The surface this binder covers is mostly helical, with a short stretch of loop, and mixes charged side chains with hydrophobic ones. It belongs to a gamma-glutamylcyclotransferase family protein from Rhodobacterales, and the binder is a 113-residue nanobody. Every structure and binding effect here is computed, and none has been measured.

Target sequence: MTIKYFAYGSNMLEGRLRQRCPSARVLAVSQLKGWALSMHKRSKDGSGKATIAPSSEPSTSVFGVLYEIDSDDLDPLDRAEGHGRGYNRVSIKVAMASSGETVTAITYLAEEGAIDSSLYPYNWYVKLIVAGAKEHALPHGYIEQLSCIHAKADPVLARPSRRQALALLKEWENR

Starting nanobody: QVQLVESGGGLVQPGRSLRLSCAASGYNIEIASSAWYRQAPGKQRELVASISVLDKIKYADSVKGRFTISRDNGKNTVYLQMNSLKPEDTAVYYCNVDKKTYWGQGTQVTVSS

Numbering runs sequentially along each chain and follows no antibody scheme. Each step mutates the incumbent, meaning the best design so far, and is compared with it.

Step 1 is Y27S in CDR1. The binder's tyrosine hydrogen-bonds to target K134 and lies against E144 and S147. The mutant is predicted to be strongly affinity-reducing, and no reliable docking emerges. Serine keeps a hydroxyl, but presumably lacks the reach and surface of the ring.

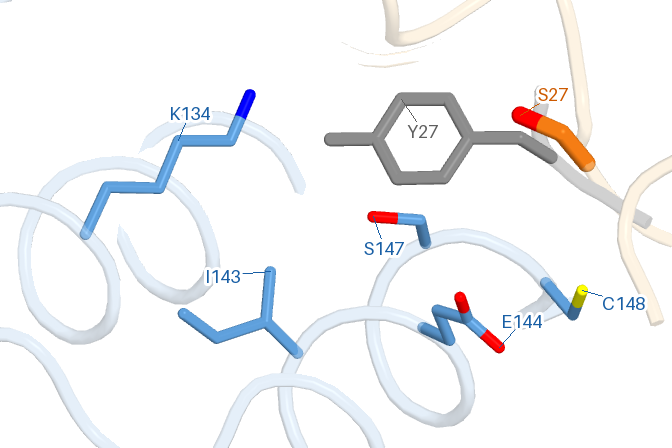
Y27S near target K134, E144 and S147, with the old side chain gray, the new one orange and target residues blue. In every panel, a dashed line is a polar contact in that particular model; a bond that most other predictions lack is treated as absent in the text.

Step 2, L54F, changes a CDR2 leucine that rests on target L169, K170 and E173. The model says this greatly weakens the interface, and it cannot place the binder with confidence. Both residues are hydrophobic, so the likely trouble is fitting a larger, flat ring against this helix.

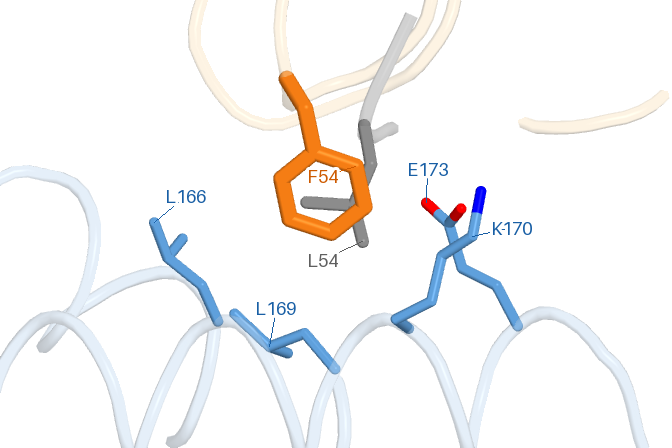
L54F beside target L166, L169, K170 and E173.

Step 3 is Y102F in CDR3, where the tyrosine both packs against target E144 and hydrogen-bonds to it. Introducing phenylalanine lowers predicted affinity and leaves the pose uncertain. Only the hydroxyl has gone, which suggests that a polar tip is useful next to this carboxylate.

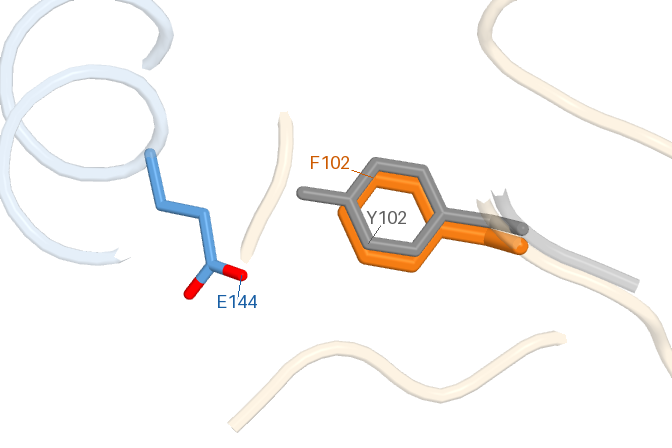
Y102F beside target E144.

Step 4 is V53I in CDR2. The valine leans on target K127, and its backbone hydrogen-bonds to E173. The V53I form is predicted to grip more tightly and becomes the incumbent. Isoleucine packs against L169, W172 and E173, with backbone hydrogen bonds to K127 and E173, while binder Y102 gains a hydrogen bond to target H140. The extra carbon probably reaches hydrophobic surface that valine misses, while preserving the branched shape.

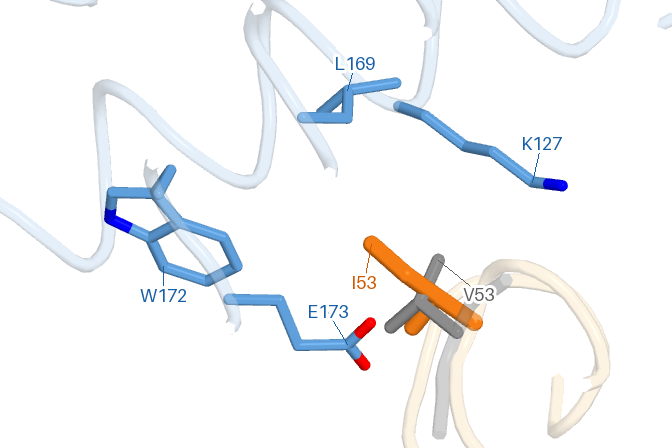
V53I among target K127, L169, W172 and E173.

Step 5, G26L, adds a side chain to a CDR1 glycine that only grazes target C148. The prediction classes it as affinity-reducing. Leucine also just grazes C148, although binder E30 now packs on target N123. The contacts do not explain the loss, but the added bulk finds little to do in this background.

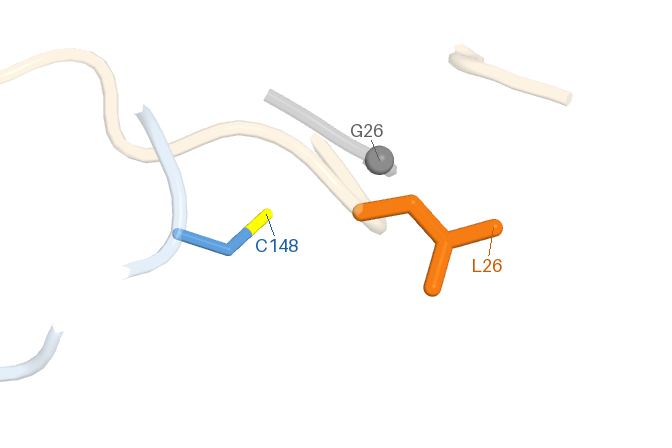
G26L near target C148.

Step 6 is I53N, replacing the isoleucine that sits on target L169, W172 and E173. According to the model, the interface is much weaker, and no trustworthy pose remains. Asparagine is similar in size, but its amide is probably a poor partner for the leucine and tryptophan.

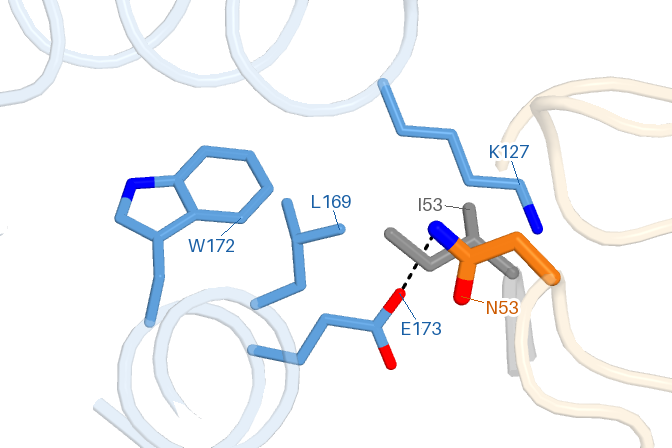
I53N among target K127, L169, W172 and E173.

Step 7 is Y27N. In the current incumbent, the tyrosine lies against target E144 and S147. Introducing asparagine sharply lowers predicted affinity, and the binder has no clear placement. As with serine, hydrogen-bonding ability in a smaller residue seems no substitute for the ring's broad contact.

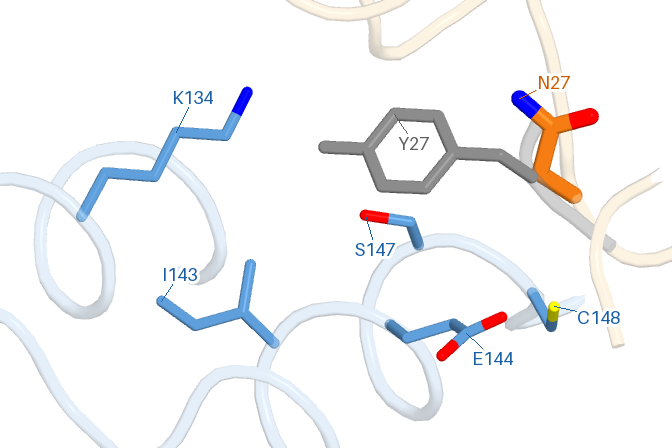
Y27N near target K134, E144, S147 and C148.

Step 8, D98Q, alters the CDR3 aspartate that forms a salt bridge with target K134. The D98Q form is expected to grip far less tightly, and its docking is unreliable. Glutamine is neutral and longer, so losing the charge pair is the obvious explanation, though length may contribute.

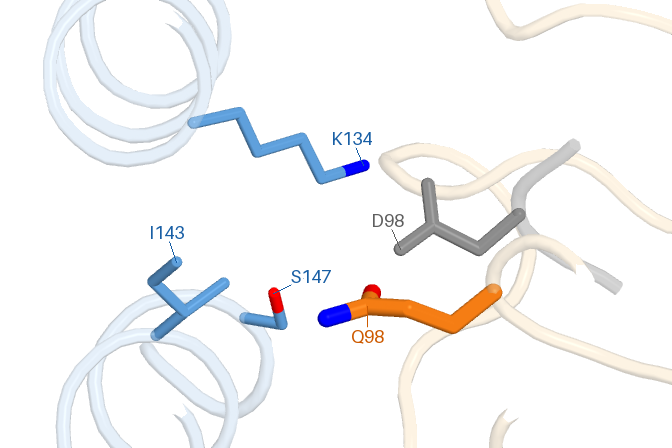
D98Q near target K134, I143 and S147.

Step 9 is K99Y, next door in CDR3, where the lysine hydrogen-bonds to the backbone of target E173. This mutant comes out as affinity-reducing in the prediction. Tyrosine makes no consistent target contact, and binder Y27 stops packing on E144. Binder N28 gains hydrogen bonds to the backbone of target S147 and I149, and E30 packs on N123, but these apparently do not compensate. A flexible, positive side chain likely suits the acidic E173 region better.

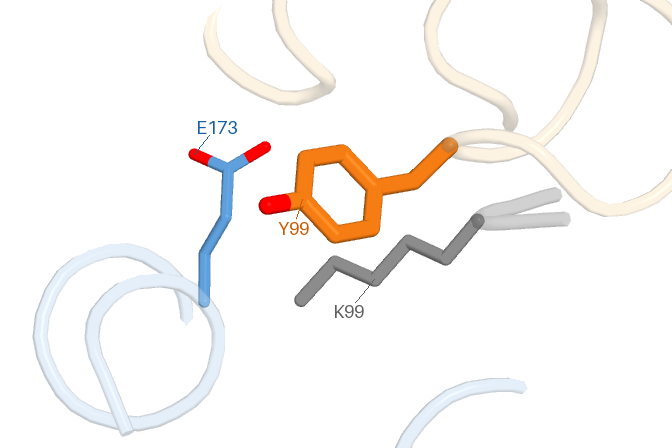
K99Y near target E173.

Step 10 is G26D, at the glycine that brushes target C148. The model says it badly weakens the interface, and offers no dependable pose. A carboxylate may be unwelcome beside the fairly nonpolar cysteine, or the loop may be strained without glycine.

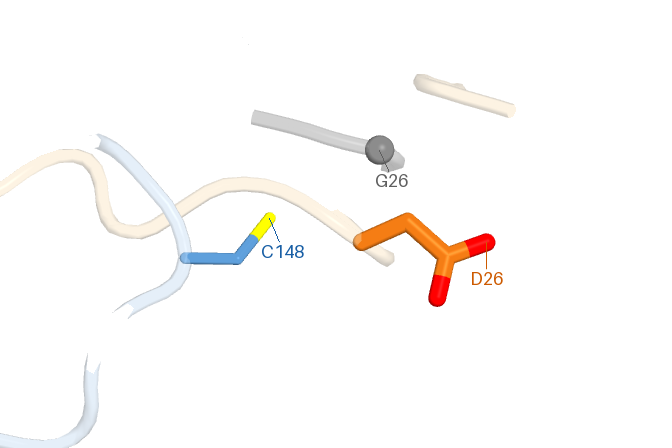
G26D near target C148.

Step 11 is Y102R. The tyrosine now packs against target H140 and E144 and hydrogen-bonds to both. Introducing arginine causes a large drop in predicted affinity, with no convincing binding mode. Pairing a positive charge with E144 sounds attractive, but this result and Y102F together suggest that the site prefers a ring carrying a hydroxyl.

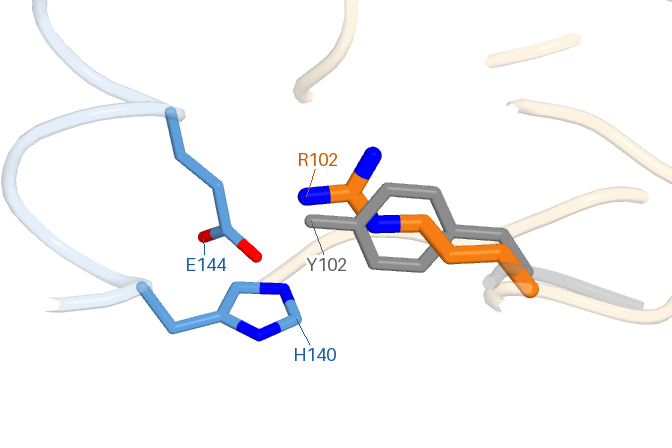
Y102R near target H140 and E144, with the variant laid onto the earlier design's pose.

Step 12, I53Y, returns to the isoleucine nestled against target L169, W172 and E173. The tyrosine form is predicted to hold the target much less tightly, and the model cannot settle on a placement. The ring is probably too bulky. Taking valine, isoleucine, asparagine and tyrosine together, the position appears to want a compact aliphatic residue.

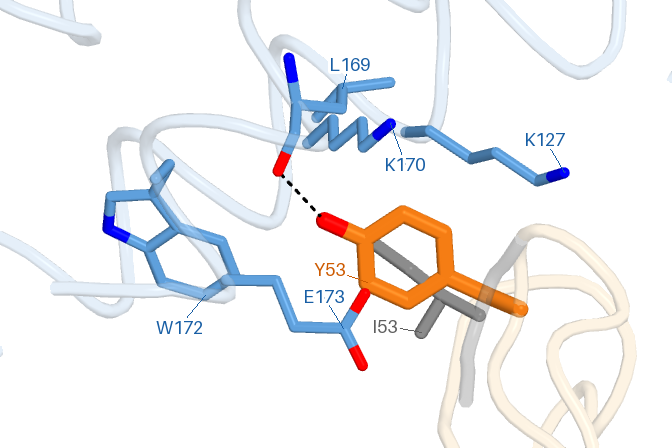
I53Y among target K127, L169, K170, W172 and E173.

Step 13 is E30S in CDR1, where the glutamate hydrogen-bonds to target N123. The computed classification is affinity-reducing. Serine makes only a glancing contact with K127, and binder Y102 loses its hydrogen bond to H140. The shorter side chain presumably cannot reach N123.

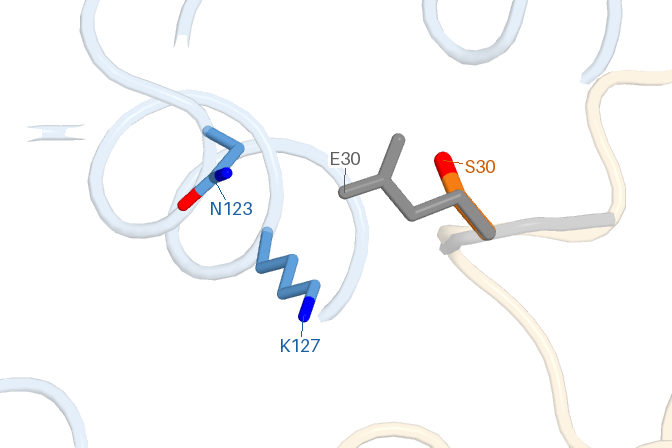
E30S near target N123 and K127.

Step 14, N28Q, lengthens a CDR1 asparagine that lightly touches target S147 and C148. The model says the interface weakens. Glutamine forms a backbone-to-backbone hydrogen bond with S147 and also bonds to the backbone of C148 and I149. Binder E30 packs on N123, but Y27 no longer packs on E144. As with K99Y, the new bonds may be coming at the expense of a more valuable tyrosine contact.

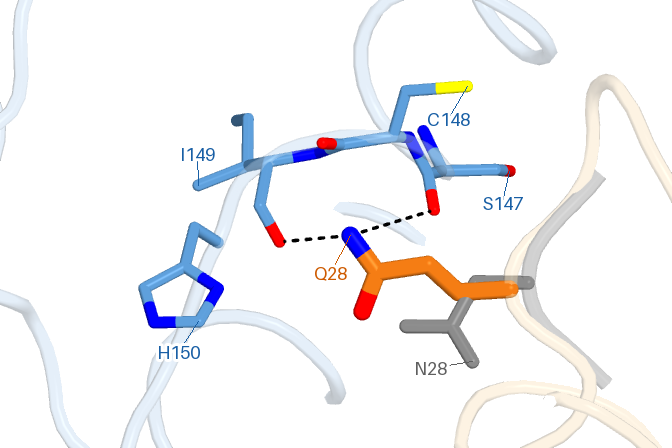
N28Q beside target S147, C148, I149 and H150.

Step 15 is A32L in CDR1, where the alanine is only just in contact with target K134. Introducing leucine greatly increases predicted affinity, so V53I/A32L becomes the incumbent. Leucine packs on S147, binder N28 hydrogen-bonds to the backbone of S147 and I149, and binder I31 packs on N123.

Some contacts go: binder V2 leaves E144, and both the I53 backbone bond to E173 and the K99 bond to that residue's backbone disappear. Leucine plausibly fills spare room and seats CDR1 better. This time the N28 bonds arrive while Y27 stays on E144.

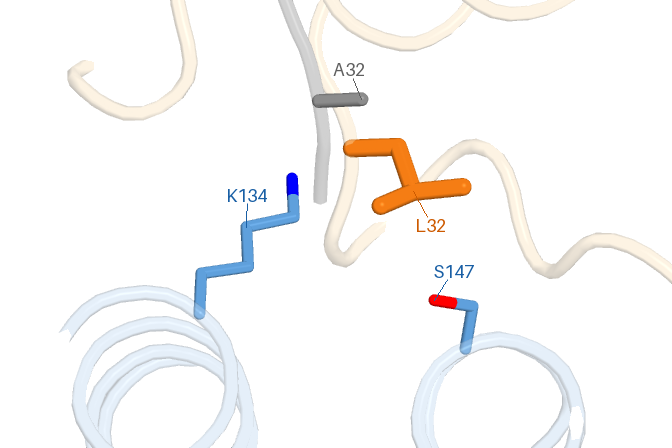
A32L near target K134 and S147.

Step 16, I29V, trims a CDR1 residue that has no persistent contact with the target. The I29V form is predicted to grip about as tightly, and the incumbent stays. Valine makes no lasting contact either, though binder V2 packs on E144 and Y102 on H140. A conservative change outside the contact surface seems to matter little.

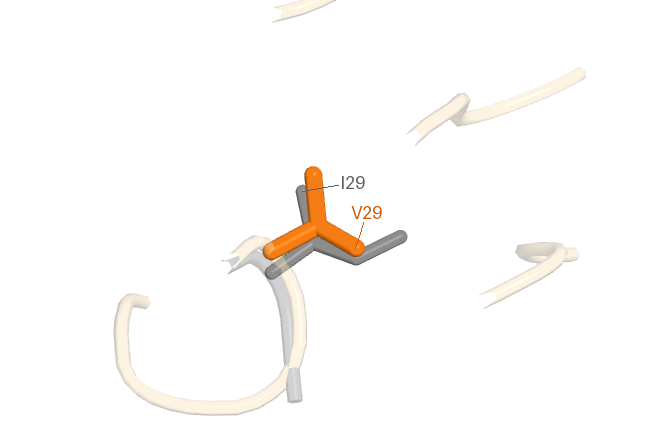
I29V, with no target residue close enough to be drawn.

Step 17 is G26L again, now with A32L present and the glycine skimming target S147 and C148. The mutant is predicted to be affinity-enhancing, and G26L/A32L/V53I takes over as the incumbent. Leucine now packs properly on C148. The only sequence difference from step 5 is A32L, which probably positions CDR1 so that this side chain can reach the cysteine. A mutation's effect can reverse when a neighbor changes.

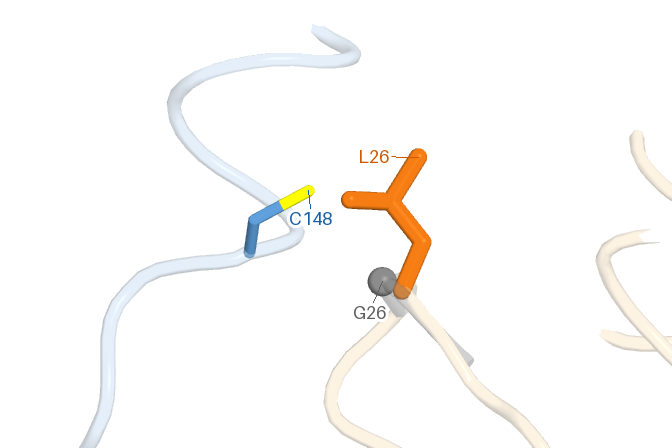
G26L beside target C148.

Step 18 is Y27K. Here the tyrosine packs against target E144 and hydrogen-bonds to it. The model says lysine weakens the interface severely. It forms no salt bridge with E144 and merely brushes C148 and H150. Binder Y102 gains a hydrogen bond to E144, but N28 loses its bonds to S147 and I149, and E30 loses one to the backbone of A153. The tyrosine ring seems to help hold the surrounding loop in place.

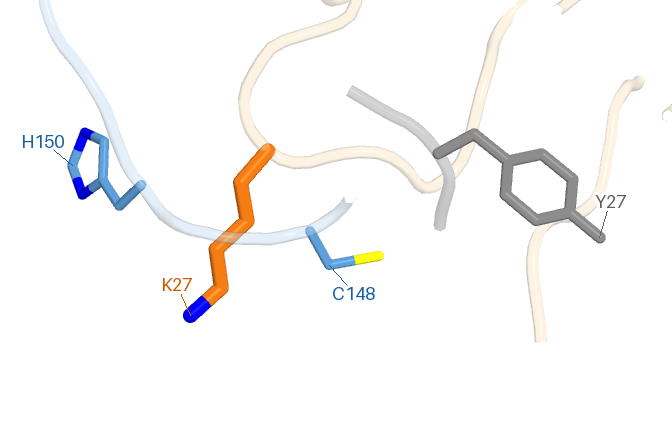
Y27K near target C148 and H150, with the old binder laid onto the new pose.

The best design overall is G26L/A32L/V53I. It is predicted to bind far better than the starting nanobody, and its modelled interface is confident.

Final sequence: QVQLVESGGGLVQPGRSLRLSCAASLYNIEILSSAWYRQAPGKQRELVASISILDKIKYADSVKGRFTISRDNGKNTVYLQMNSLKPEDTAVYYCNVDKKTYWGQGTQVTVSS

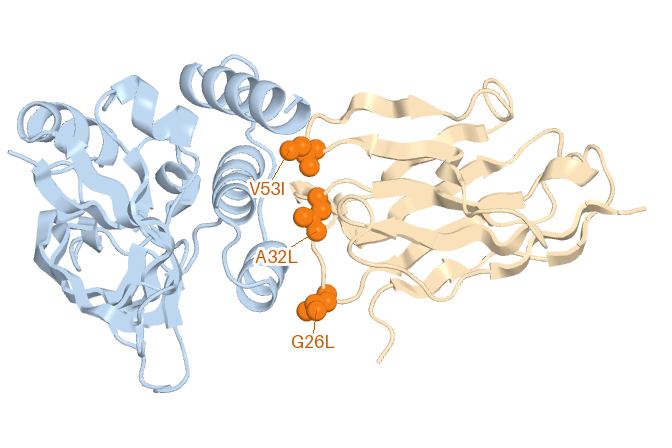
The final complex, with the target pale blue, the binder pale orange and the side chains that differ from the start as orange spheres.

For this target, the predictions favor aliphatic packing alongside a few specific polar contacts. In CDR2, that means isoleucine at binder position 53 against target L169 and W172, and leucine at 54 against L166, L169 and K170. Aromatic rings are disfavored at both, as is asparagine at 53.

In CDR1, they favor leucine at 32 on target S147 and, once that is present, leucine at 26 on C148. Binder Y27 should stay against E144, since serine, asparagine and lysine all bring large predicted losses. Asparagine at 28 bonds to the target backbone at S147 and I149, and glutamate at 30 reaches N123 and the backbone of A153. Binder I31 covers N123, V126, K127 and S147, although no substitution tests its importance. Position 29 tolerates valine.

In CDR3, the preferred residues are D98 paired with target K134, K99 paired with E173 in the final model, and Y102 against E144. The changes to avoid are removing those charges, replacing either interface tyrosine with the residues tried, shortening E30, lengthening N28 and putting aspartate at 26. Extra hydrogen bonds do not guarantee a better prediction, and the gains all come from modest hydrophobic enlargements where the target appears to have room for them.